# Designing a Minibinder for the YfkJ Phosphatase

How do you grip a surface that sets aromatic rings right beside acidic side chains? The rings call for nonpolar cover, while the acids are costly to bury without a polar partner. That is the problem posed by our target, YfkJ, a low molecular weight protein-tyrosine-phosphatase from Bacillus subtilis. Every structure and every effect on binding that I describe comes from computation, not experiment.

Here is the target: MISVLFVCLGNICRSPMAEAIFRDLAAKKGLEGKIKADSAGIGGWHIGNPPHEGTQEILRREGISFDGMLARQVSEQDLDDFDYIIAMDAENIGSLRSMAGFKNTSHIKRLLDYVEDSDLADVPDPYYTGNFEEVCQLIKTGCEQLLASIQKEKQL

And here is our starting binder, 92 residues long: QYPNYSDEQEDEFARRFVRENAEELRRHLRHFRRQLQRQQQQQGGGGGSRRELIERYVEHVMEHDLPYIFPHQLPSESLQERLRRYIRQRLQ

A model of the two together, with the target as the first chain:
Amino acid sequence: MISVLFVCLGNICRSPMAEAIFRDLAAKKGLEGKIKADSAGIGGWHIGNPPHEGTQEILRREGISFDGMLARQVSEQDLDDFDYIIAMDAENIGSLRSMAGFKNTSHIKRLLDYVEDSDLADVPDPYYTGNFEEVCQLIKTGCEQLLASIQKEKQL
Amino acid sequence: QYPNYSDEQEDEFARRFVRENAEELRRHLRHFRRQLQRQQQQQGGGGGSRRELIERYVEHVMEHDLPYIFPHQLPSESLQERLRRYIRQRLQ
């Protein structure tokens, strides 16, 4: 089972959207039994909350379930347990690398690092910008390329 | 879940909250600044002073973050004012 963890600051906007979209994409490709997804946040202020209403509205529109998804904080154990750790922005990367200390971090990358010729390096935070549609389009593209990269690397 | 605190109890609560959340407050302020800078570049606006940034961030915390941090009952208005003051002081 290949495991993917999506990480953003609060785990209510970007990373739960990415988790849900990626899980749905993997299922549509018949990979649900081979790839699993989760998400977590750098901060602790939103622990126990469901996805932000803006993220829920996007997922409902797309017909994608977010049942049972609750915000949690990323842990040092997550760095050992996941094959792929996918950050939304450079700040997330810095926090994850600081948490890792001297451990290998080659499995920690930004989502948009998987997108060839991306105009943006970071997924913007709609908690502050209000633009959940922009974020949805970036995440869809990033998740498609991430899944393709995982399939190639793991010969799926 | 927040009883009627005396002035001293509210002060101790606010000081403790800020002390225990100092790293997260600083992380969120940095993040807030970067998101504002992105919007300002798209809209052609200029940046403000650090003091102005902290004031905007403090108001964002009170309006948007506080309900997540205290999901059962918001702090009293007097306790919120102490939180504003101590968060502002910590971030300067």

Two binder helices make the contacts. The first runs from the target's W45, past its acidic E91 and D125, toward its E134. The second lies against the target's Y127 and Y128 and also reaches its W45. Each round mutates the best design so far, which I'll call the incumbent.

## Along the first helix

Round 1 is H28R. In terms of predicted binding, it improves on the starting design and becomes the incumbent. Like the histidine, the arginine lies against the target's L9 and W45. Its long chain and flat, charged tip may suit the tryptophan ring better, though the unchanged partners leave the gain unexplained.

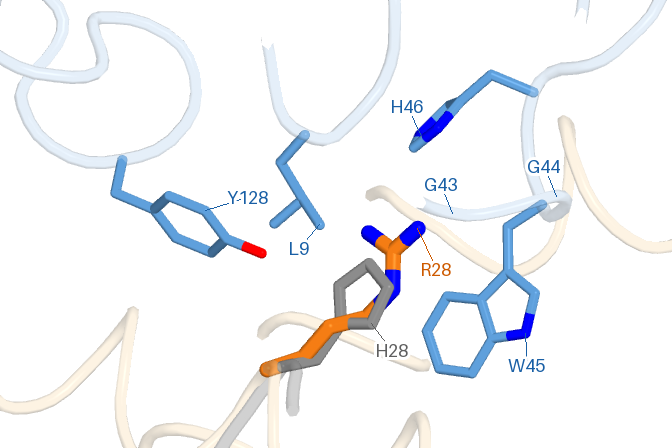
H28R near the target's L9 and W45, with the old side chain in gray, the new one in orange and target residues in blue. Here and below, any dashes link polar atoms that lie close in one sampled model; the description keeps to bonds found in a majority of the models.

Round 2 pairs H31Y with I69Y on the second helix. My expectation from the model is that they weaken binding greatly, so we discard them. Binder H31 had hydrogen-bonded to the target's E91 and D125, and binder I69 had touched target W45. Now the binder cannot be placed reliably. Either tyrosine might be too bulky.

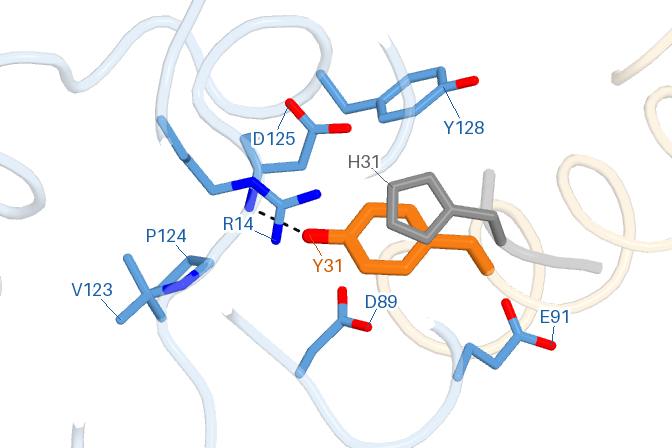
H31Y among the target's E91, D125 and Y128.

In round 3, with R38K and Q39Y, the modelled interaction is preserved, and the incumbent stays. The lysine keeps contact with target P124 and adds a salt bridge to target E134, while the tyrosine adds a hydrogen bond to target T129. Perhaps these bonds only repay the cost of displacing water.

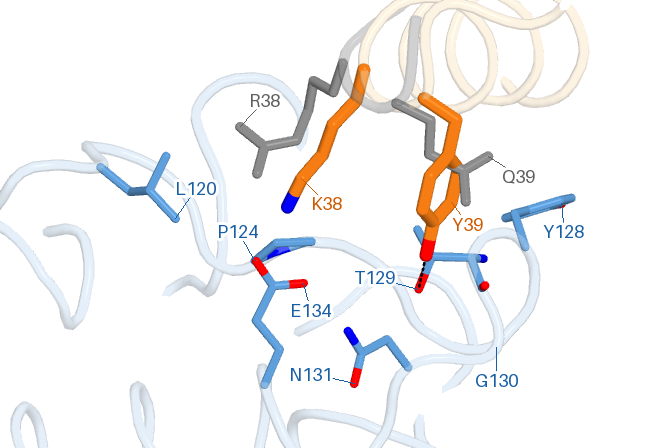
R38K and Q39Y beside the target's P124, T129 and E134.

Introduced in round 4, F32Y is predicted to be neutral, and we keep phenylalanine. Either ring rests on target Y128, so the hydroxyl seems to offer nothing extra.

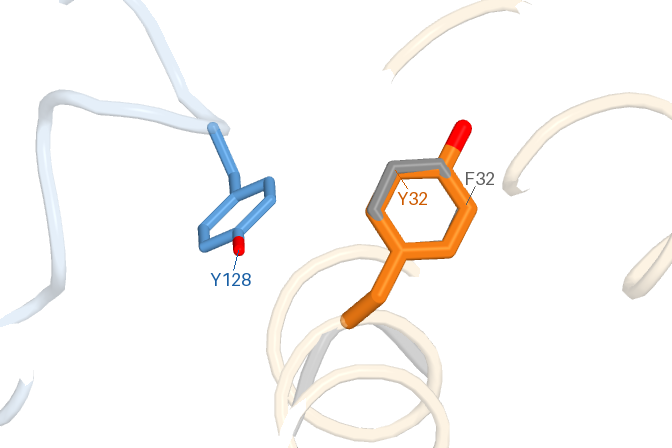
F32Y next to the target's Y128.

Computationally, the round 5 binder, carrying Q39S, binds comparably to the incumbent, which remains. The glutamine had touched target T129 and hydrogen-bonded to its backbone. The shorter serine finds no lasting partner, suggesting that this contact is dispensable.

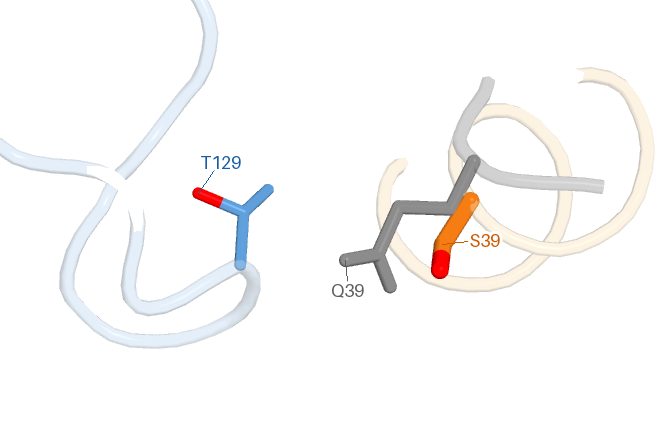
Q39S and the target's T129.

## The second helix and the aromatic rings

Round 6 brings I69L, and the predicted outcome is a slight improvement, which we carry forward. Both isomers lean on target W45. Leucine branches farther from the backbone and generally favors helices, so a subtle change in fit or stability may be responsible.

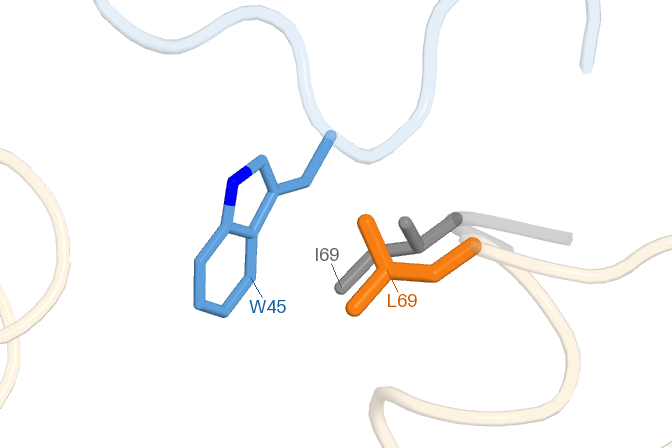
I69L beside the target's W45.

Round 7 combines F32M and H60I. For computed binding this is a step backward, and neither is kept. Methionine still meets target Y128, but position 60, which had touched both Y127 and Y128 of the target, now reaches only the latter. Flat rings may suit these tyrosines better, although I can't divide the blame between the mutations.

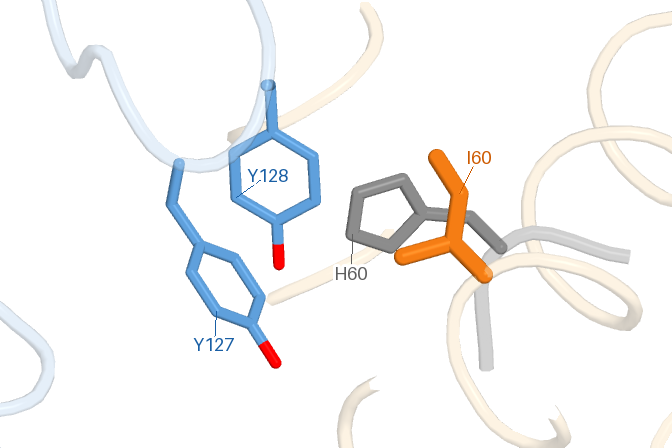
H60I facing the target's Y127 and Y128.

For round 8, the prediction is that V61F leaves binding unchanged, so valine stays. Valine had no persistent target contact, whereas phenylalanine reaches target W45. With several binder residues already around that ring, another may add little.

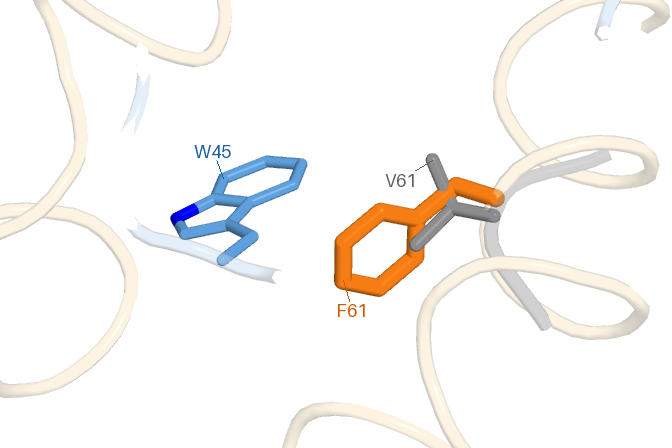
V61F near the target's W45.

## The acidic residues and their neighbors

In round 9, with R38Y and Q42R, the modelled interaction is slightly strengthened, and both join the incumbent. Going into this round, neither of these first-helix positions holds a stable target contact. Now the tyrosine lies across the target's L120 and P124 and hydrogen-bonds to its E134, while the arginine forms a salt bridge with that same acid. The pair plausibly suits a patch that is part greasy and part charged.

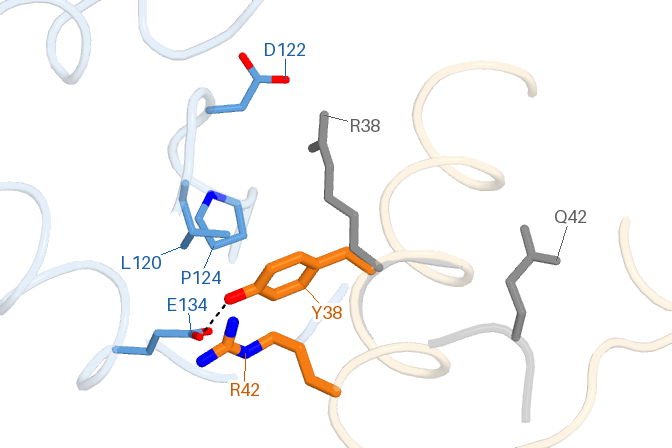
R38Y and Q42R with the target's L120, P124 and E134.

Introduced in round 10, H31S is a setback for predicted binding, so histidine stays. It had nestled among the target's L9, E91, D125 and Y128, hydrogen-bonding to both acids. Serine loses those bonds and only grazes the pocket. I infer that this position needs both reach and polar atoms in the right places.

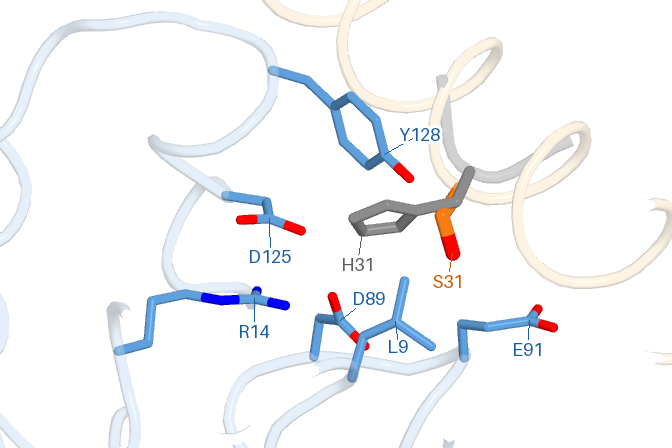
H31S among the target's L9, E91, D125 and Y128.

Round 11 carries H60F and L69I, and computationally it binds much like the incumbent, which we retain. Phenylalanine gives up a hydrogen bond to the backbone of target Y127 but touches both target tyrosines, and isoleucine still meets target W45. This fits the idea that a ring matters more at binder position 60 than that bond does.

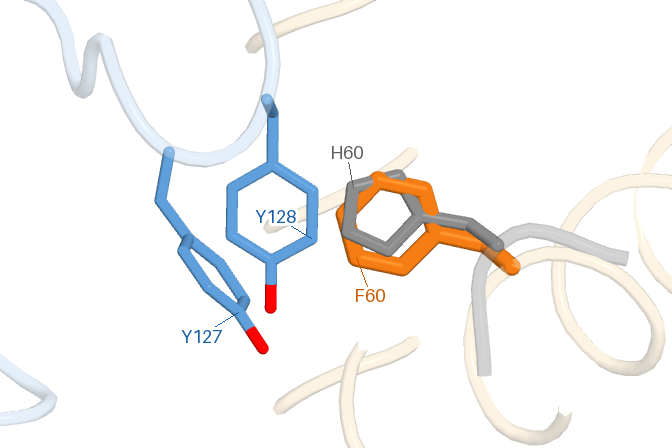
H60F beside the target's Y127 and Y128.

In round 12, the computed outcome of Q35N with L69I is a slight loss, and we move on without them. The shorter asparagine keeps the hydrogen bond to the backbone of target D125 but no longer reaches target Y128. That could matter, yet L69I, though still against target W45, undoes an earlier small gain and might explain the loss alone.

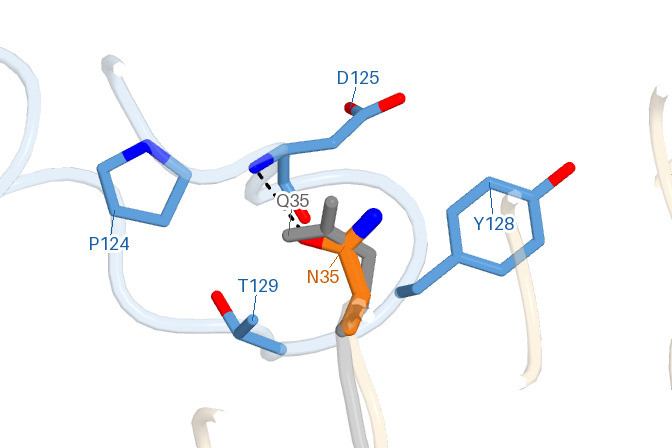
Q35N near the target's D125 and Y128.

## The flanks and middle of the first helix

Round 13 tries R27I and Q39L, which are neither a gain nor a loss for predicted binding, so the incumbent holds. Binder position 27 only brushes the target's L9 and E91 with either side chain. Leucine stays against target T129 without the backbone hydrogen bond, again suggesting a tolerant position 39.

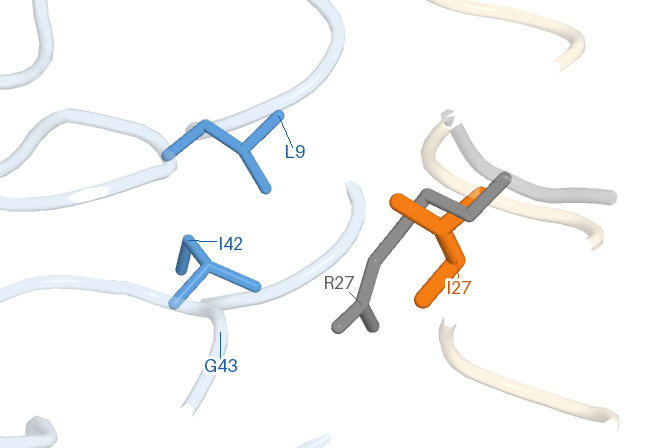
R27I with the target's L9, I42 and G43.

Round 14 is Y38Q, which the model expects to leave binding about the same; we keep tyrosine. Glutamine surrenders the contacts with the target's L120, P124 and E134 and merely skims its D122. The contacts don't explain why this costs so little.

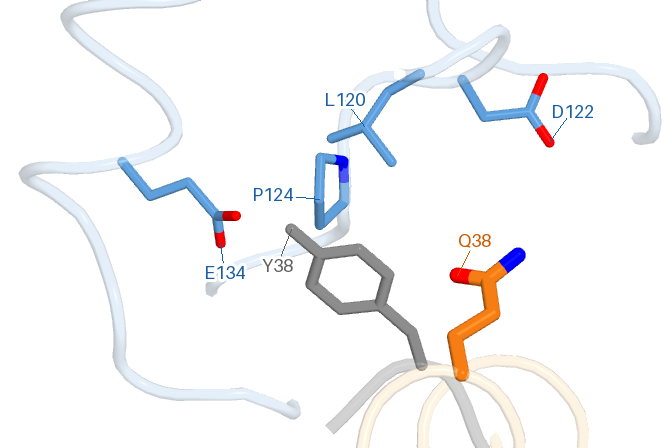
Y38Q beside the target's L120, D122, P124 and E134.

In round 15, the R42Q variant preserves the predicted interaction, and the incumbent is unchanged. The salt bridge to target E134 disappears. So either residue from round 9 can be replaced individually, perhaps because each suffices without the other, or because their joint gain was small to begin with.

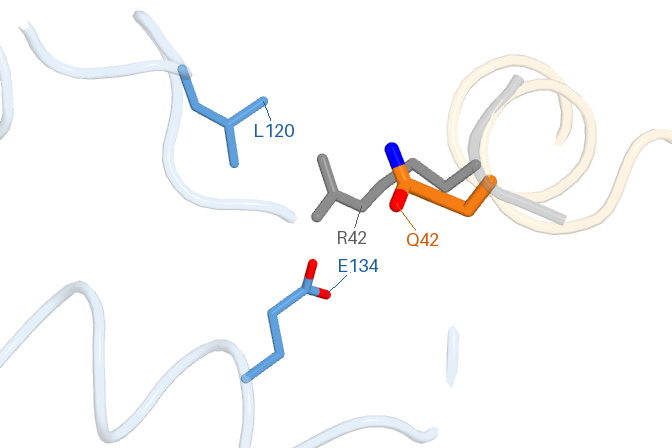
R42Q near the target's L120 and E134.

Introduced together in round 16, L25N and the second-helix mutation L69F are neutral for modelled binding and are not adopted. Both positions touch target W45 before and after. The surroundings of that ring appear to accept some variation in size and polarity.

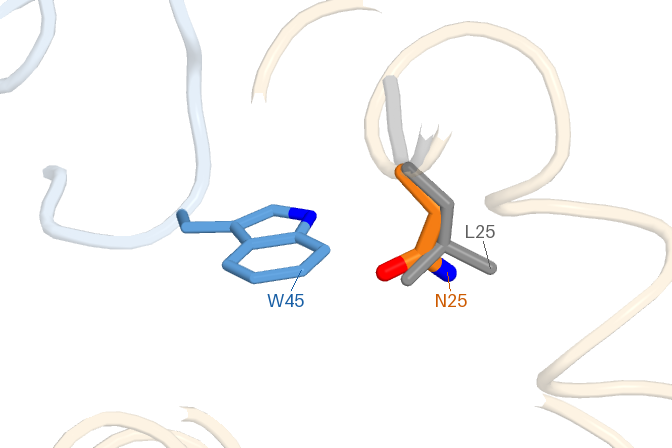
L25N next to the target's W45.

Round 17 carries R34Y and Q35K, and computationally it binds far less favorably than the incumbent, which stands. The arginine had formed a salt bridge with target E91, and the glutamine had bonded to the backbone of target D125. The variant yields no trustworthy bound arrangement. Disrupting those polar partnerships is a plausible cause, but neither mutation is tested alone.

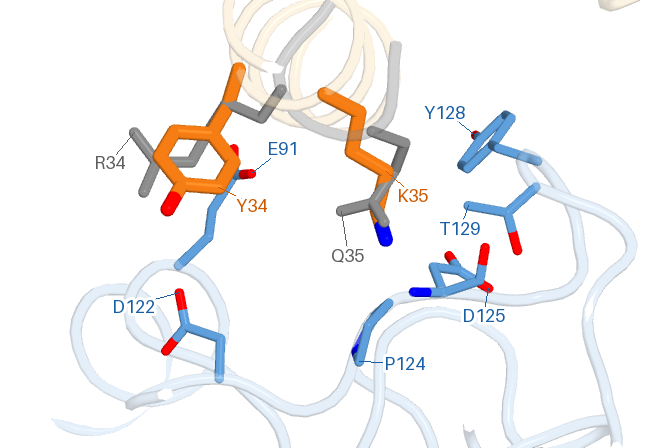
R34Y and Q35K with the target's E91, D125 and Y128.

## The interface as a whole

The best design carries H28R, R38Y, Q42R and I69L. It is predicted to bind far better than the start, with a confidently modelled interface.

Its sequence is: QYPNYSDEQEDEFARRFVRENAEELRRRLRHFRRQLQYQQQRQGGGGGSRRELIERYVEHVMEHDLPYLFPHQLPSESLQERLRRYIRQRLQ

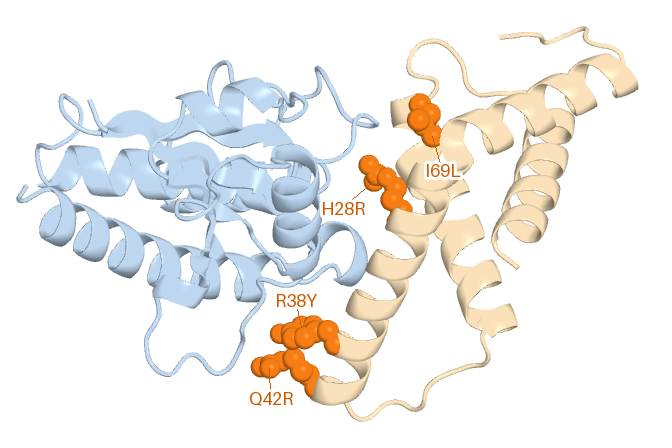
The final complex, with the target in pale blue, the binder in pale orange and the side chains changed by H28R, R38Y, Q42R and I69L as orange spheres.

So what does this target want? At the center, the predictions favor histidine at binder position 31, bridging the target's E91 and D125. They also favor keeping binder R34 and Q35 as polar partners for that region, though this evidence comes from paired mutations.

Against target W45, they prefer arginine at binder position 28 and, slightly, leucine over isoleucine at 69. Against the target's Y127 and Y128, rings at binder positions 32 and 60 look safest. Near target E134, binder Y38 and R42 together offer a small predicted benefit, while positions 27, 39 and 61 appear tolerant.

The predictions argue against shrinking binder H31 to serine or removing the rings at 32 and 60 together. They argue most strongly against placing tyrosines at both 31 and 69, and against combining tyrosine at 34 with lysine at 35.